The target is a DUF3717 domain-containing protein from an unclassified Caballeronia, possibly a single domain of it: MSVFTILDVERAINYWRELKPAGQDAALCREARVLADAYGQMIFSHADAIDTSSLSSEQIQALTSALDQRGPSG

The starting binder is a 123-residue nanobody (VHH): QVQLQESGGGLVQAGSSLRLACAATGSISDFLYIGWYRQAPGKQRGMVAIINVGGTKYYADSVKGRFTISRDNAKNTVYLQMNSLKPEDTATYYCHARTFLGPYSPGNKNDYWGQGTQVTVSS

This is the structural model for those sequences.
Amino acid sequence: MSVFTILDVERAINYWRELKPAGQDAALCREARVLADAYGQMIFSHADAIDTSSLSSEQIQALTSALDQRGPSG
Amino acid sequence: QVQLQESGGGLVQAGSSLRLACAATGSISDFLYIGWYRQAPGKQRGMVAIINVGGTKYYADSVKGRFTISRDNAKNTVYLQMNSLKPEDTATYYCHARTFLGPYSPGNKNDYWGQGTQVTVSS
């Protein structure tokens, strides 16, 4: 059972914001938006980590794609 | 550097409404979340309401149905509409924001707090 930390979620949000920067309308890309919902739930529940069973498949894909940077890449 | 300034507090009778505002420097669309915490004397500071970067809103159980958080990105301002106020709502209300993580710097934090605005609800 996979678990992501709140720092993992924050890092993933930053990854998507950097990869798909907001345009002139300041709208977040879809990946950053769905992860922001997971992040907000963690803040609300005072959770330091979230289980993948609590996440949508879209959230899991956005997280794993962002965090699949193995090694020193930030 | 982010700065947060609260306004709109005051002394009101139970059952009244107040609207707090939190004006931010920088774009509030860059915050992971922004919202309101409150602290009464002798109590721990507690979450009241937050709005995340995606627009989803969260409320403490004690204020659900009575308080509404909203944001106006054009004015860089977050509001807390407080209806049906009770004496138990008496506290200093703080605006709080968390920004996205940047490069680590010792002593720097991604959390920002305002100076607070007093809300006093009398019977």

The site is mostly helical. It takes in target residues Leu7, Glu10, Ile13, Asn14 and Arg17, a stretch from Arg33 to Phe44, and the loop residue Leu28. Numbering is sequential along each chain, not by an antibody scheme. All structures and binding effects here are evaluated computationally, not measured. Each round mutates the baseline, meaning the best design so far.

## Round 1

Leu32Val/Asn52Thr/Lys57Ala changes one CDR1 and two CDR2 residues. The starting design has no reliable placement, so their original contacts are unknown. If these mutations go ahead, the starting design is predicted to be outperformed, and the variant becomes the baseline. Val32 rests against target Ile13, Ala36 and Tyr39. Thr52 meets target Ala36 and hydrogen-bonds to Asp37, while Ala57 makes no lasting contact. Compact side chains may suit this surface, though no single mutation can be credited.

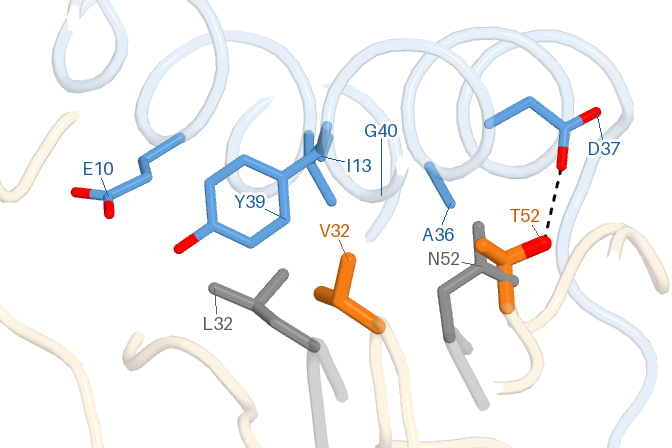
Leu32Val/Asn52Thr near target Ile13, Ala36, Asp37 and Tyr39, with old side chains gray, new ones orange and target residues blue. Dashes in these pictures mark polar contacts in a single prediction; a bond that most other predictions lack is treated as absent in the text.

## Round 2

Asp30Thr/Phe100Thr replaces CDR1's salt bridge to target Arg17 and a CDR3 ring lying over target Glu10, Ile13, Asn14 and Tyr39. The pair appears detrimental to predicted binding and is dropped. Thr30 only grazes Arg17. Thr100 hydrogen-bonds to Asn14 and Arg17, which probably cannot repay the lost charge pairing and nonpolar cover.

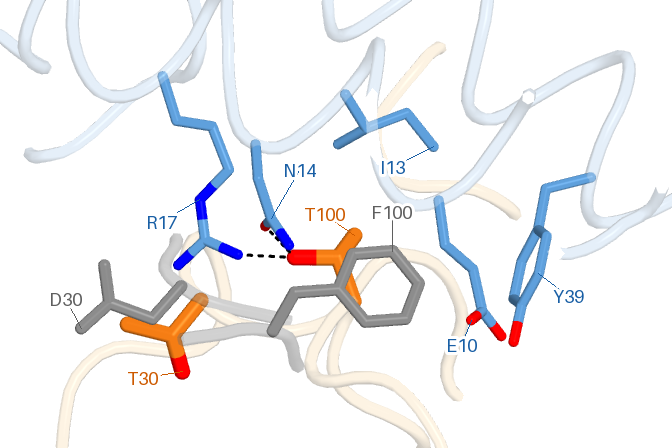
Asp30Thr/Phe100Thr with target Glu10, Ile13, Asn14, Arg17 and Tyr39.

## Round 3

Ile50Trp/Phe100Leu alters the same ring and a CDR2 residue that sits against target Gly40. Should it be adopted, the target is expected to be held more weakly, so the baseline stays. The variant has no dependable pose. Tryptophan may crowd the helix, or leucine may cover too little of it.

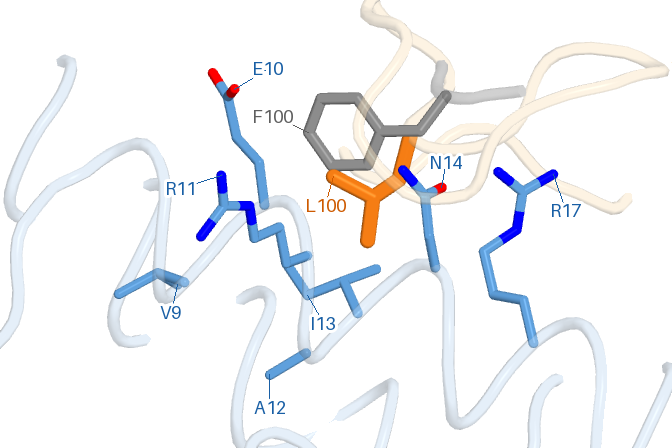
Phe100Leu laid onto the earlier pose, near target Glu10, Ile13, Asn14 and Arg17.

## Round 4

In Val32Trp/Pro106Asp, the valine contacts target Ile13, Ala36 and Tyr39, and the CDR3 proline brushes target Arg11. This variant is predicted to perform worse than the baseline and is set aside. Its placement is uncertain. An indole may not fit the valine's space, and removing proline could loosen the loop.

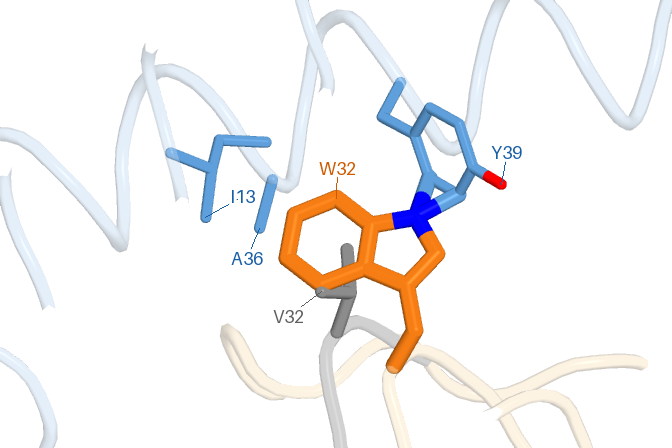
Val32Trp with target Ile13, Ala36 and Tyr39.

## Round 5

Tyr104Leu changes a CDR3 residue that hardly reaches target Asn14. The computed outcome for engagement is a loss, and tyrosine stays. Leu104 contacts target Glu10 and Ile13, and its backbone hydrogen-bonds to Asn14. However, binder Ser29, Val32 and Tyr33 lose contact with target Ala26, Ile13 and Tyr39, respectively. The gains in CDR3 seem to come at CDR1's expense.

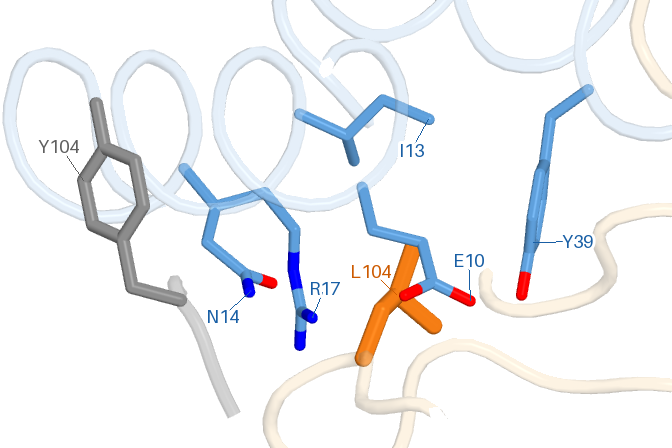
Tyr104Leu, with the old binder laid onto the new pose, near target Glu10, Ile13 and Asn14.

## Round 6

Thr52His/Leu101Tyr replaces the threonine touching target Ala36 and Asp37, and a CDR3 leucine with no stable partner. If it goes ahead, the baseline is predicted to remain by far the better binder, so it is discarded. No trustworthy pose emerges. Histidine may be too bulky beside Ala36, although the tyrosine could also be responsible.

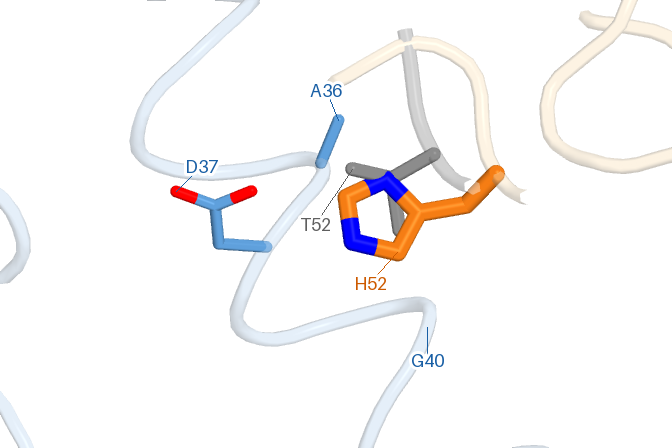
Thr52His with target Ala36, Asp37 and Gly40.

## Round 7

Thr52Val/Gly54Asn changes that threonine again, plus a CDR2 glycine that skims target Arg33, Ala36 and Asp37. The pair appears highly beneficial to predicted binding and becomes the baseline.

Val52 keeps the Ala36 contact but gives up the hydrogen bond to Asp37. Asn54 lies against Arg33 and Ala36, hydrogen-bonding to the Arg33 backbone and to Asp37. The pose shifts: binder Arg98 gains a salt bridge to target Glu10, Val32 trades target Ile13 and Ala36 for Glu10, and Phe100 settles against target Arg17. The asparagine plausibly takes over the polar role, leaving valine a nonpolar one.

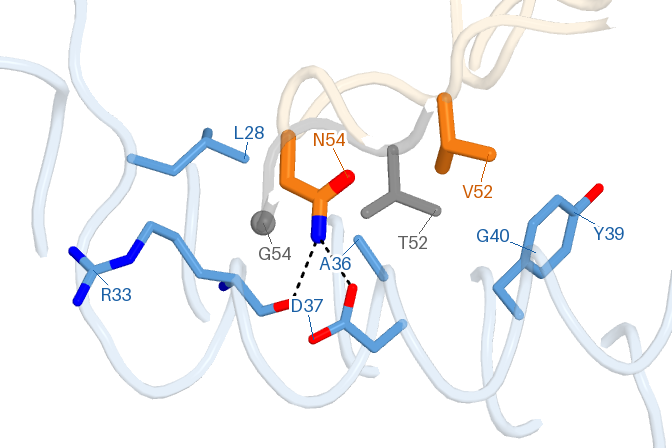
Thr52Val/Gly54Asn with target Arg33, Ala36 and Asp37.

## Round 8

Tyr58Phe removes the hydroxyl from a CDR2 residue that lies across target Gly40, Gln41 and Phe44 and hydrogen-bonds to the Asp37 backbone. Should it be adopted, the modelled hold on the target will be much weaker, so tyrosine stays. Phenylalanine keeps the ring contacts but loses the hydrogen bond, suggesting that the hydroxyl is an important anchor.

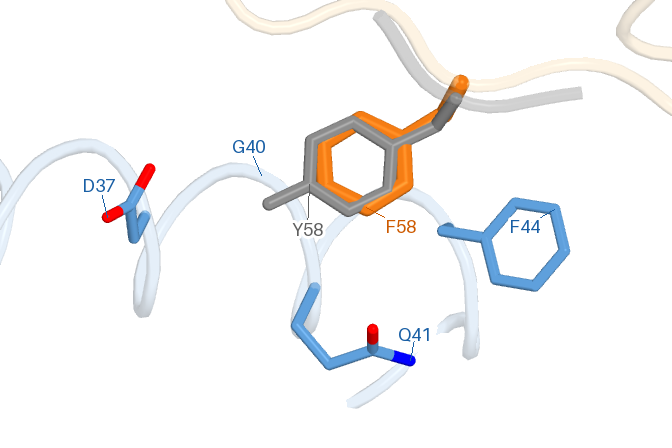
Tyr58Phe with target Asp37, Gly40, Gln41 and Phe44.

## Round 9

In Tyr59Ser/Phe100Tyr, the CDR2 tyrosine just brushes target Phe44, while the phenylalanine covers target Ile13, Asn14 and Arg17. The variant performs worse than the baseline in the prediction and is not kept. Both new residues retain those contacts. Binder Val32 leaves target Glu10 and Met47 reaches target Ile43, but these changes do not clearly explain the result.

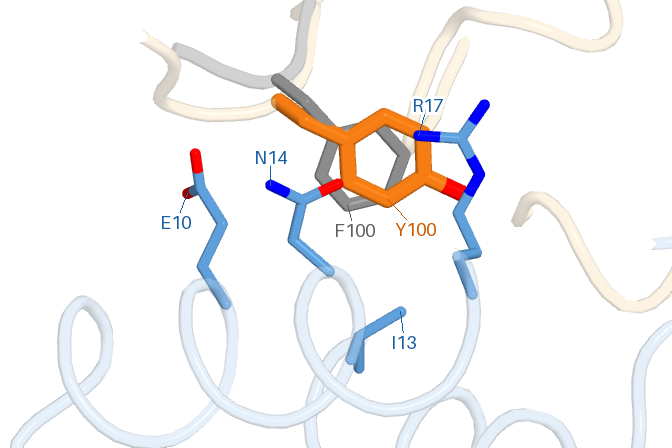
Phe100Tyr with target Glu10, Ile13, Asn14 and Arg17.

## Round 10

Tyr58Lys puts a flexible, charged chain in place of the ring spanning target Asp37 to Phe44. The predicted outcome is a large loss, and the baseline stands. Lysine touches only Phe44, apparently supplying neither the flat face nor the well-placed hydrogen bond of tyrosine.

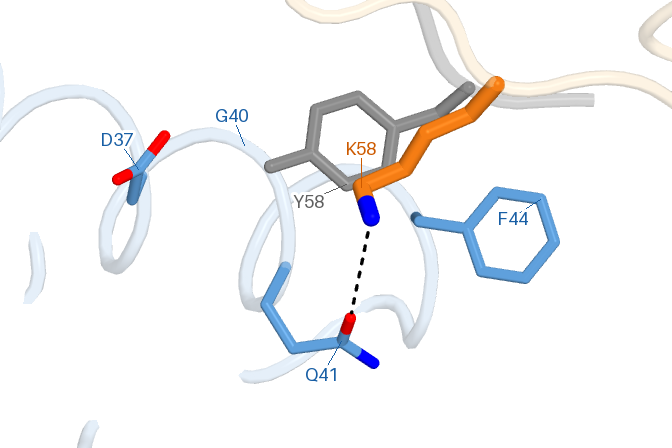
Tyr58Lys with target Asp37, Gly40, Gln41 and Phe44.

## Round 11

Phe100Asp swaps the ring over target Ile13, Asn14 and Arg17 for a carboxylate. If it goes ahead, the baseline is expected to be much the better binder, so phenylalanine stays. Asp100 contacts and hydrogen-bonds to Asn14 alone, and binder Asp30 loses its salt bridge to Arg17. Despite the nearby arginine, this spot seems to need nonpolar surface more than negative charge.

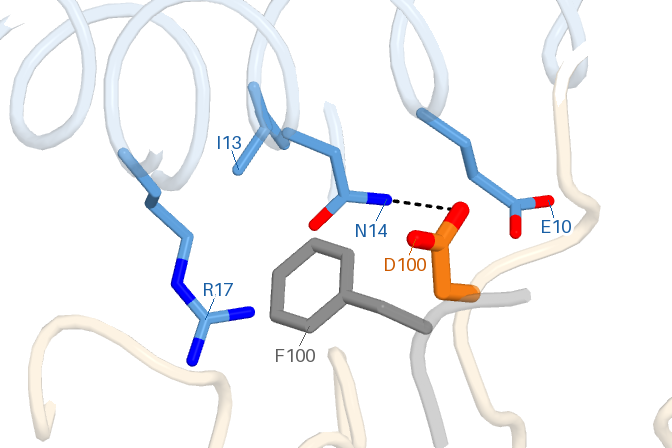
Phe100Asp with target Glu10, Ile13, Asn14 and Arg17.

## Round 12

Tyr33Phe removes the hydroxyl from a CDR1 ring resting against target Tyr39 and Ile43. It appears beneficial to computed binding and is carried forward. The contacts are unchanged and so do not explain the gain. Unlike that of Tyr58, this hydroxyl has no hydrogen bond to the target, and may be costly to bury.

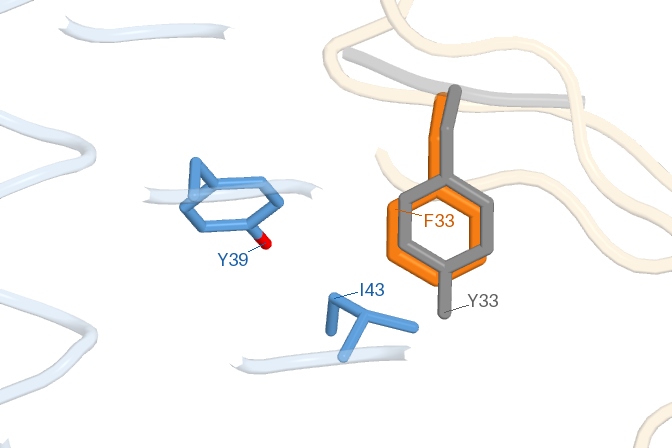
Tyr33Phe with target Tyr39 and Ile43.

## Round 13

Asp30Gln/Val53Met/Tyr58Thr changes the salt bridge to target Arg17, a CDR2 contact with target Leu28, and the ring beside target Gly40. Should it be adopted, the target is predicted to be held far more weakly, and the baseline is retained. The variant cannot be placed reliably. Losing Tyr58 could be enough, judging by rounds 8 and 10.

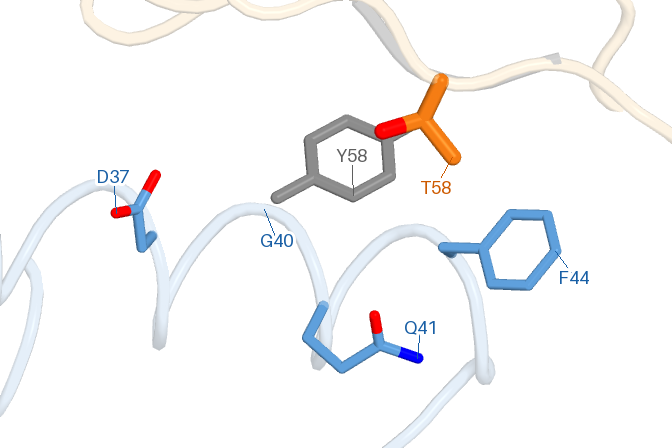
Tyr58Thr laid onto the earlier pose, near target Asp37, Gly40, Gln41 and Phe44.

## Round 14

Ser29Asp/Asp30Ile moves the CDR1 negative charge one position, from the residue paired with target Arg17 to one that only grazes it. The variant is predicted to perform worse than the baseline and is dropped. Neither new residue does more than brush Arg17, so the charge probably has to sit at position 30 to form the bridge.

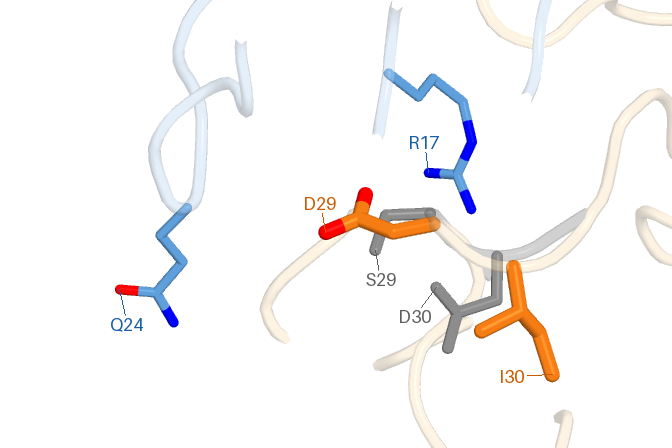
Ser29Asp/Asp30Ile with target Arg17 and Gln24.

## Round 15

Val53Met/Phe100Trp enlarges the residue against target Leu28 and the ring now covering target Glu10, Ile13, Asn14 and Arg17. The modelled outcome is a large loss, leaving the baseline in place. Met53 reaches Arg17 as well as Leu28, but Trp100 keeps only Glu10 and Ile13. The pose shifts, and binder Lys109 pairs with Glu10 while Asp30 loses its bridge to Arg17. The added bulk may push the binder out of position.

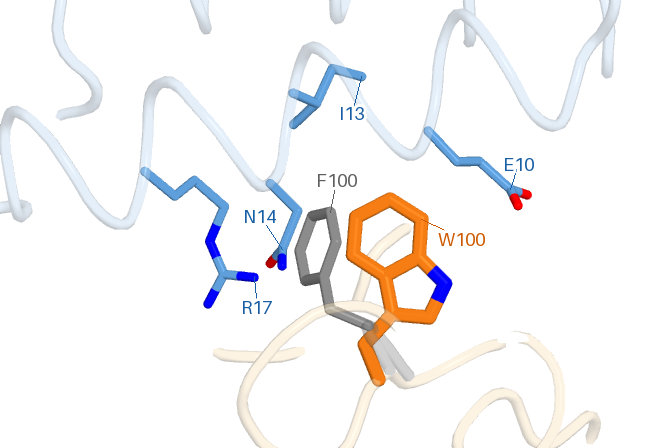
Phe100Trp with target Glu10, Ile13, Asn14 and Arg17.

## Round 16

Ser29Asn/Tyr58Arg/Arg98Lys alters a marginal contact with target Arg17, the tyrosine bonded to target Asp37, and CDR3's salt bridge to target Glu10. If it goes ahead, the baseline is predicted to bind far better, so it is not kept. There is no credible pose to inspect. Lysine preserves the charge at 98, making Tyr58 the likelier loss, though the effects cannot be separated.

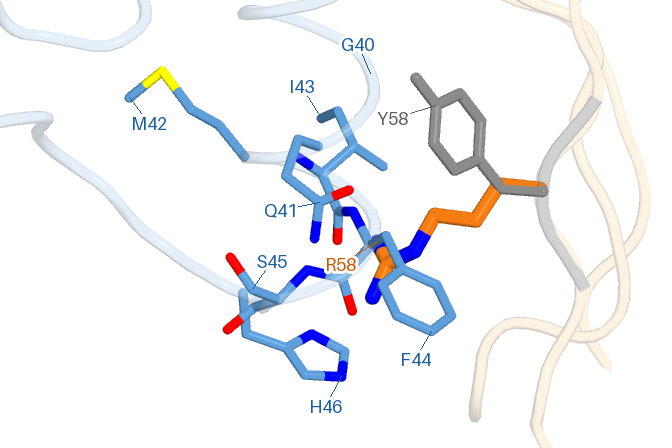
Tyr58Arg laid onto the earlier pose, near target Gly40, Gln41 and Phe44.

## Round 17

Asp30Tyr/Thr99Ser/Phe100His replaces two partners of target Arg17, along with a CDR3 threonine that skims target Glu10. The combination appears strongly detrimental to predicted binding and is discarded. Its placement is unresolved. Removing the acid while making the ring more polar plausibly weakens the grip around Arg17.

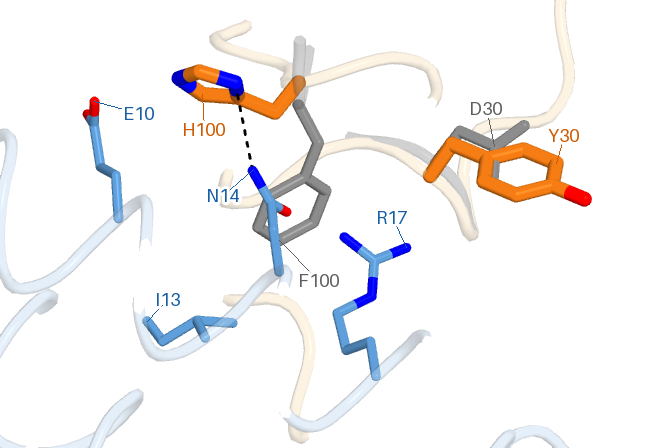
Asp30Tyr/Phe100His with target Glu10, Ile13, Asn14 and Arg17.

## Round 18

Val53Ile/Leu101Thr changes the valine against target Leu28 and a leucine that now just reaches target Asn14. Should it be adopted, the target is expected to be held more tightly, and it becomes the baseline. Ile53 keeps the Leu28 contact, and the Thr101 backbone hydrogen-bonds to Asn14. A slightly fuller branched side chain, a better-seated CDR3, or both could account for this.

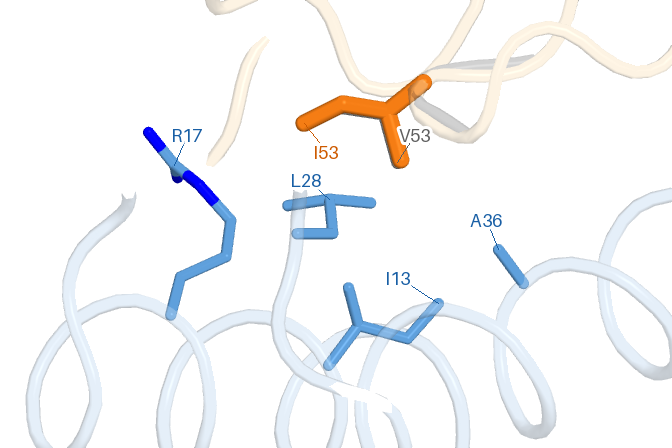
Val53Ile with target Ile13, Arg17, Leu28 and Ala36.

## Round 19

Asn54Gly/Lys109Glu removes the amide bonded to target Arg33 and Asp37, and reverses a CDR3 charge with no steady partner. The variant is computed to perform worse than the baseline, which stays. Gly54 merely grazes target Leu28, and Glu109 finds no partner either. Binder Val52 loses target Ala36 and Thr56 loses its hydrogen bond to Asp37, suggesting that Asn54 helps seat its neighbors.

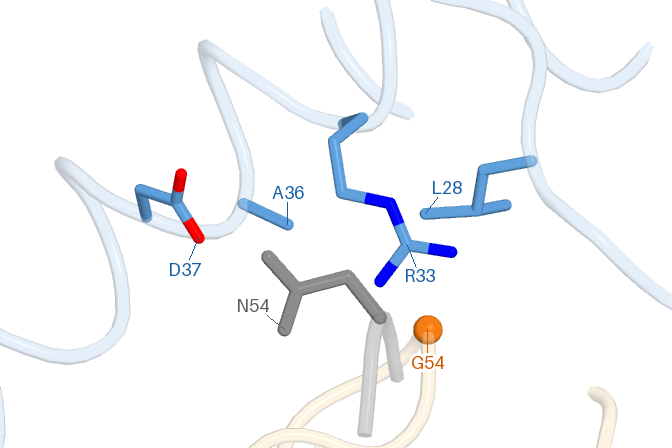
Asn54Gly with target Leu28, Arg33, Ala36 and Asp37.

## The best design and what the target favors

The best design is the round 18 variant: QVQLQESGGGLVQAGSSLRLACAATGSISDFVFIGWYRQAPGKQRGMVAIIVINGTAYYADSVKGRFTISRDNAKNTVYLQMNSLKPEDTATYYCHARTFTGPYSPGNKNDYWGQGTQVTVSS

It carries Leu32Val/Tyr33Phe/Asn52Val/Val53Ile/Gly54Asn/Lys57Ala/Leu101Thr. It is predicted to bind far better than the start, with a confidently modelled interface.

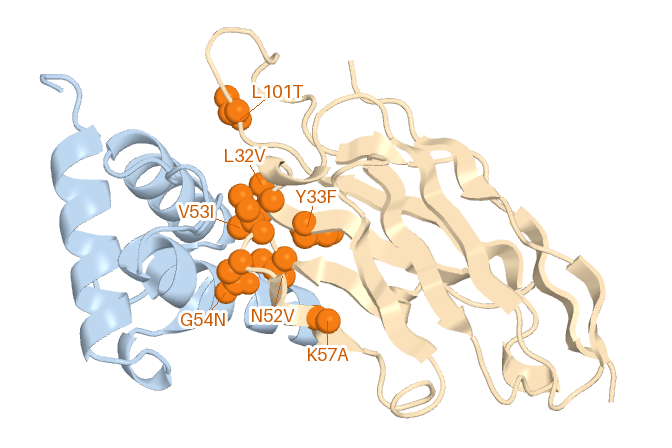
The final complex, with the target pale blue, the binder pale orange and side chains that differ from the start as orange spheres.

The predictions favor two aromatic anchors on the binder. Tyr58 lies across target Gly40, Gln41 and Phe44, and needs its hydroxyl for the Asp37 backbone. Phe100 covers target Glu10, Ile13, Asn14 and Arg17. No variant replacing either does as well, although only Tyr58Phe, Tyr58Lys and Phe100Asp test them alone.

Around these, the favored binder has phenylalanine at 33 against target Tyr39 and Ile43, and compact branched residues at 32, 50, 52 and 53, facing target Tyr39, Ile43, Ala36 and Leu28, respectively. Its polar groups have specific target partners: Asp30 with Arg17, Arg98 with Glu10, Asn54 with the Arg33 backbone and Asp37, Thr56 with Asp37, and the Thr101 backbone with Asn14.

The predictions argue against removing the charge at binder position 30 or adding bulk at 32, 50, 52 or 100, though that evidence comes from combined mutations. They also disfavor leucine at 104, whose new contacts come with the loss of existing ones in CDR1.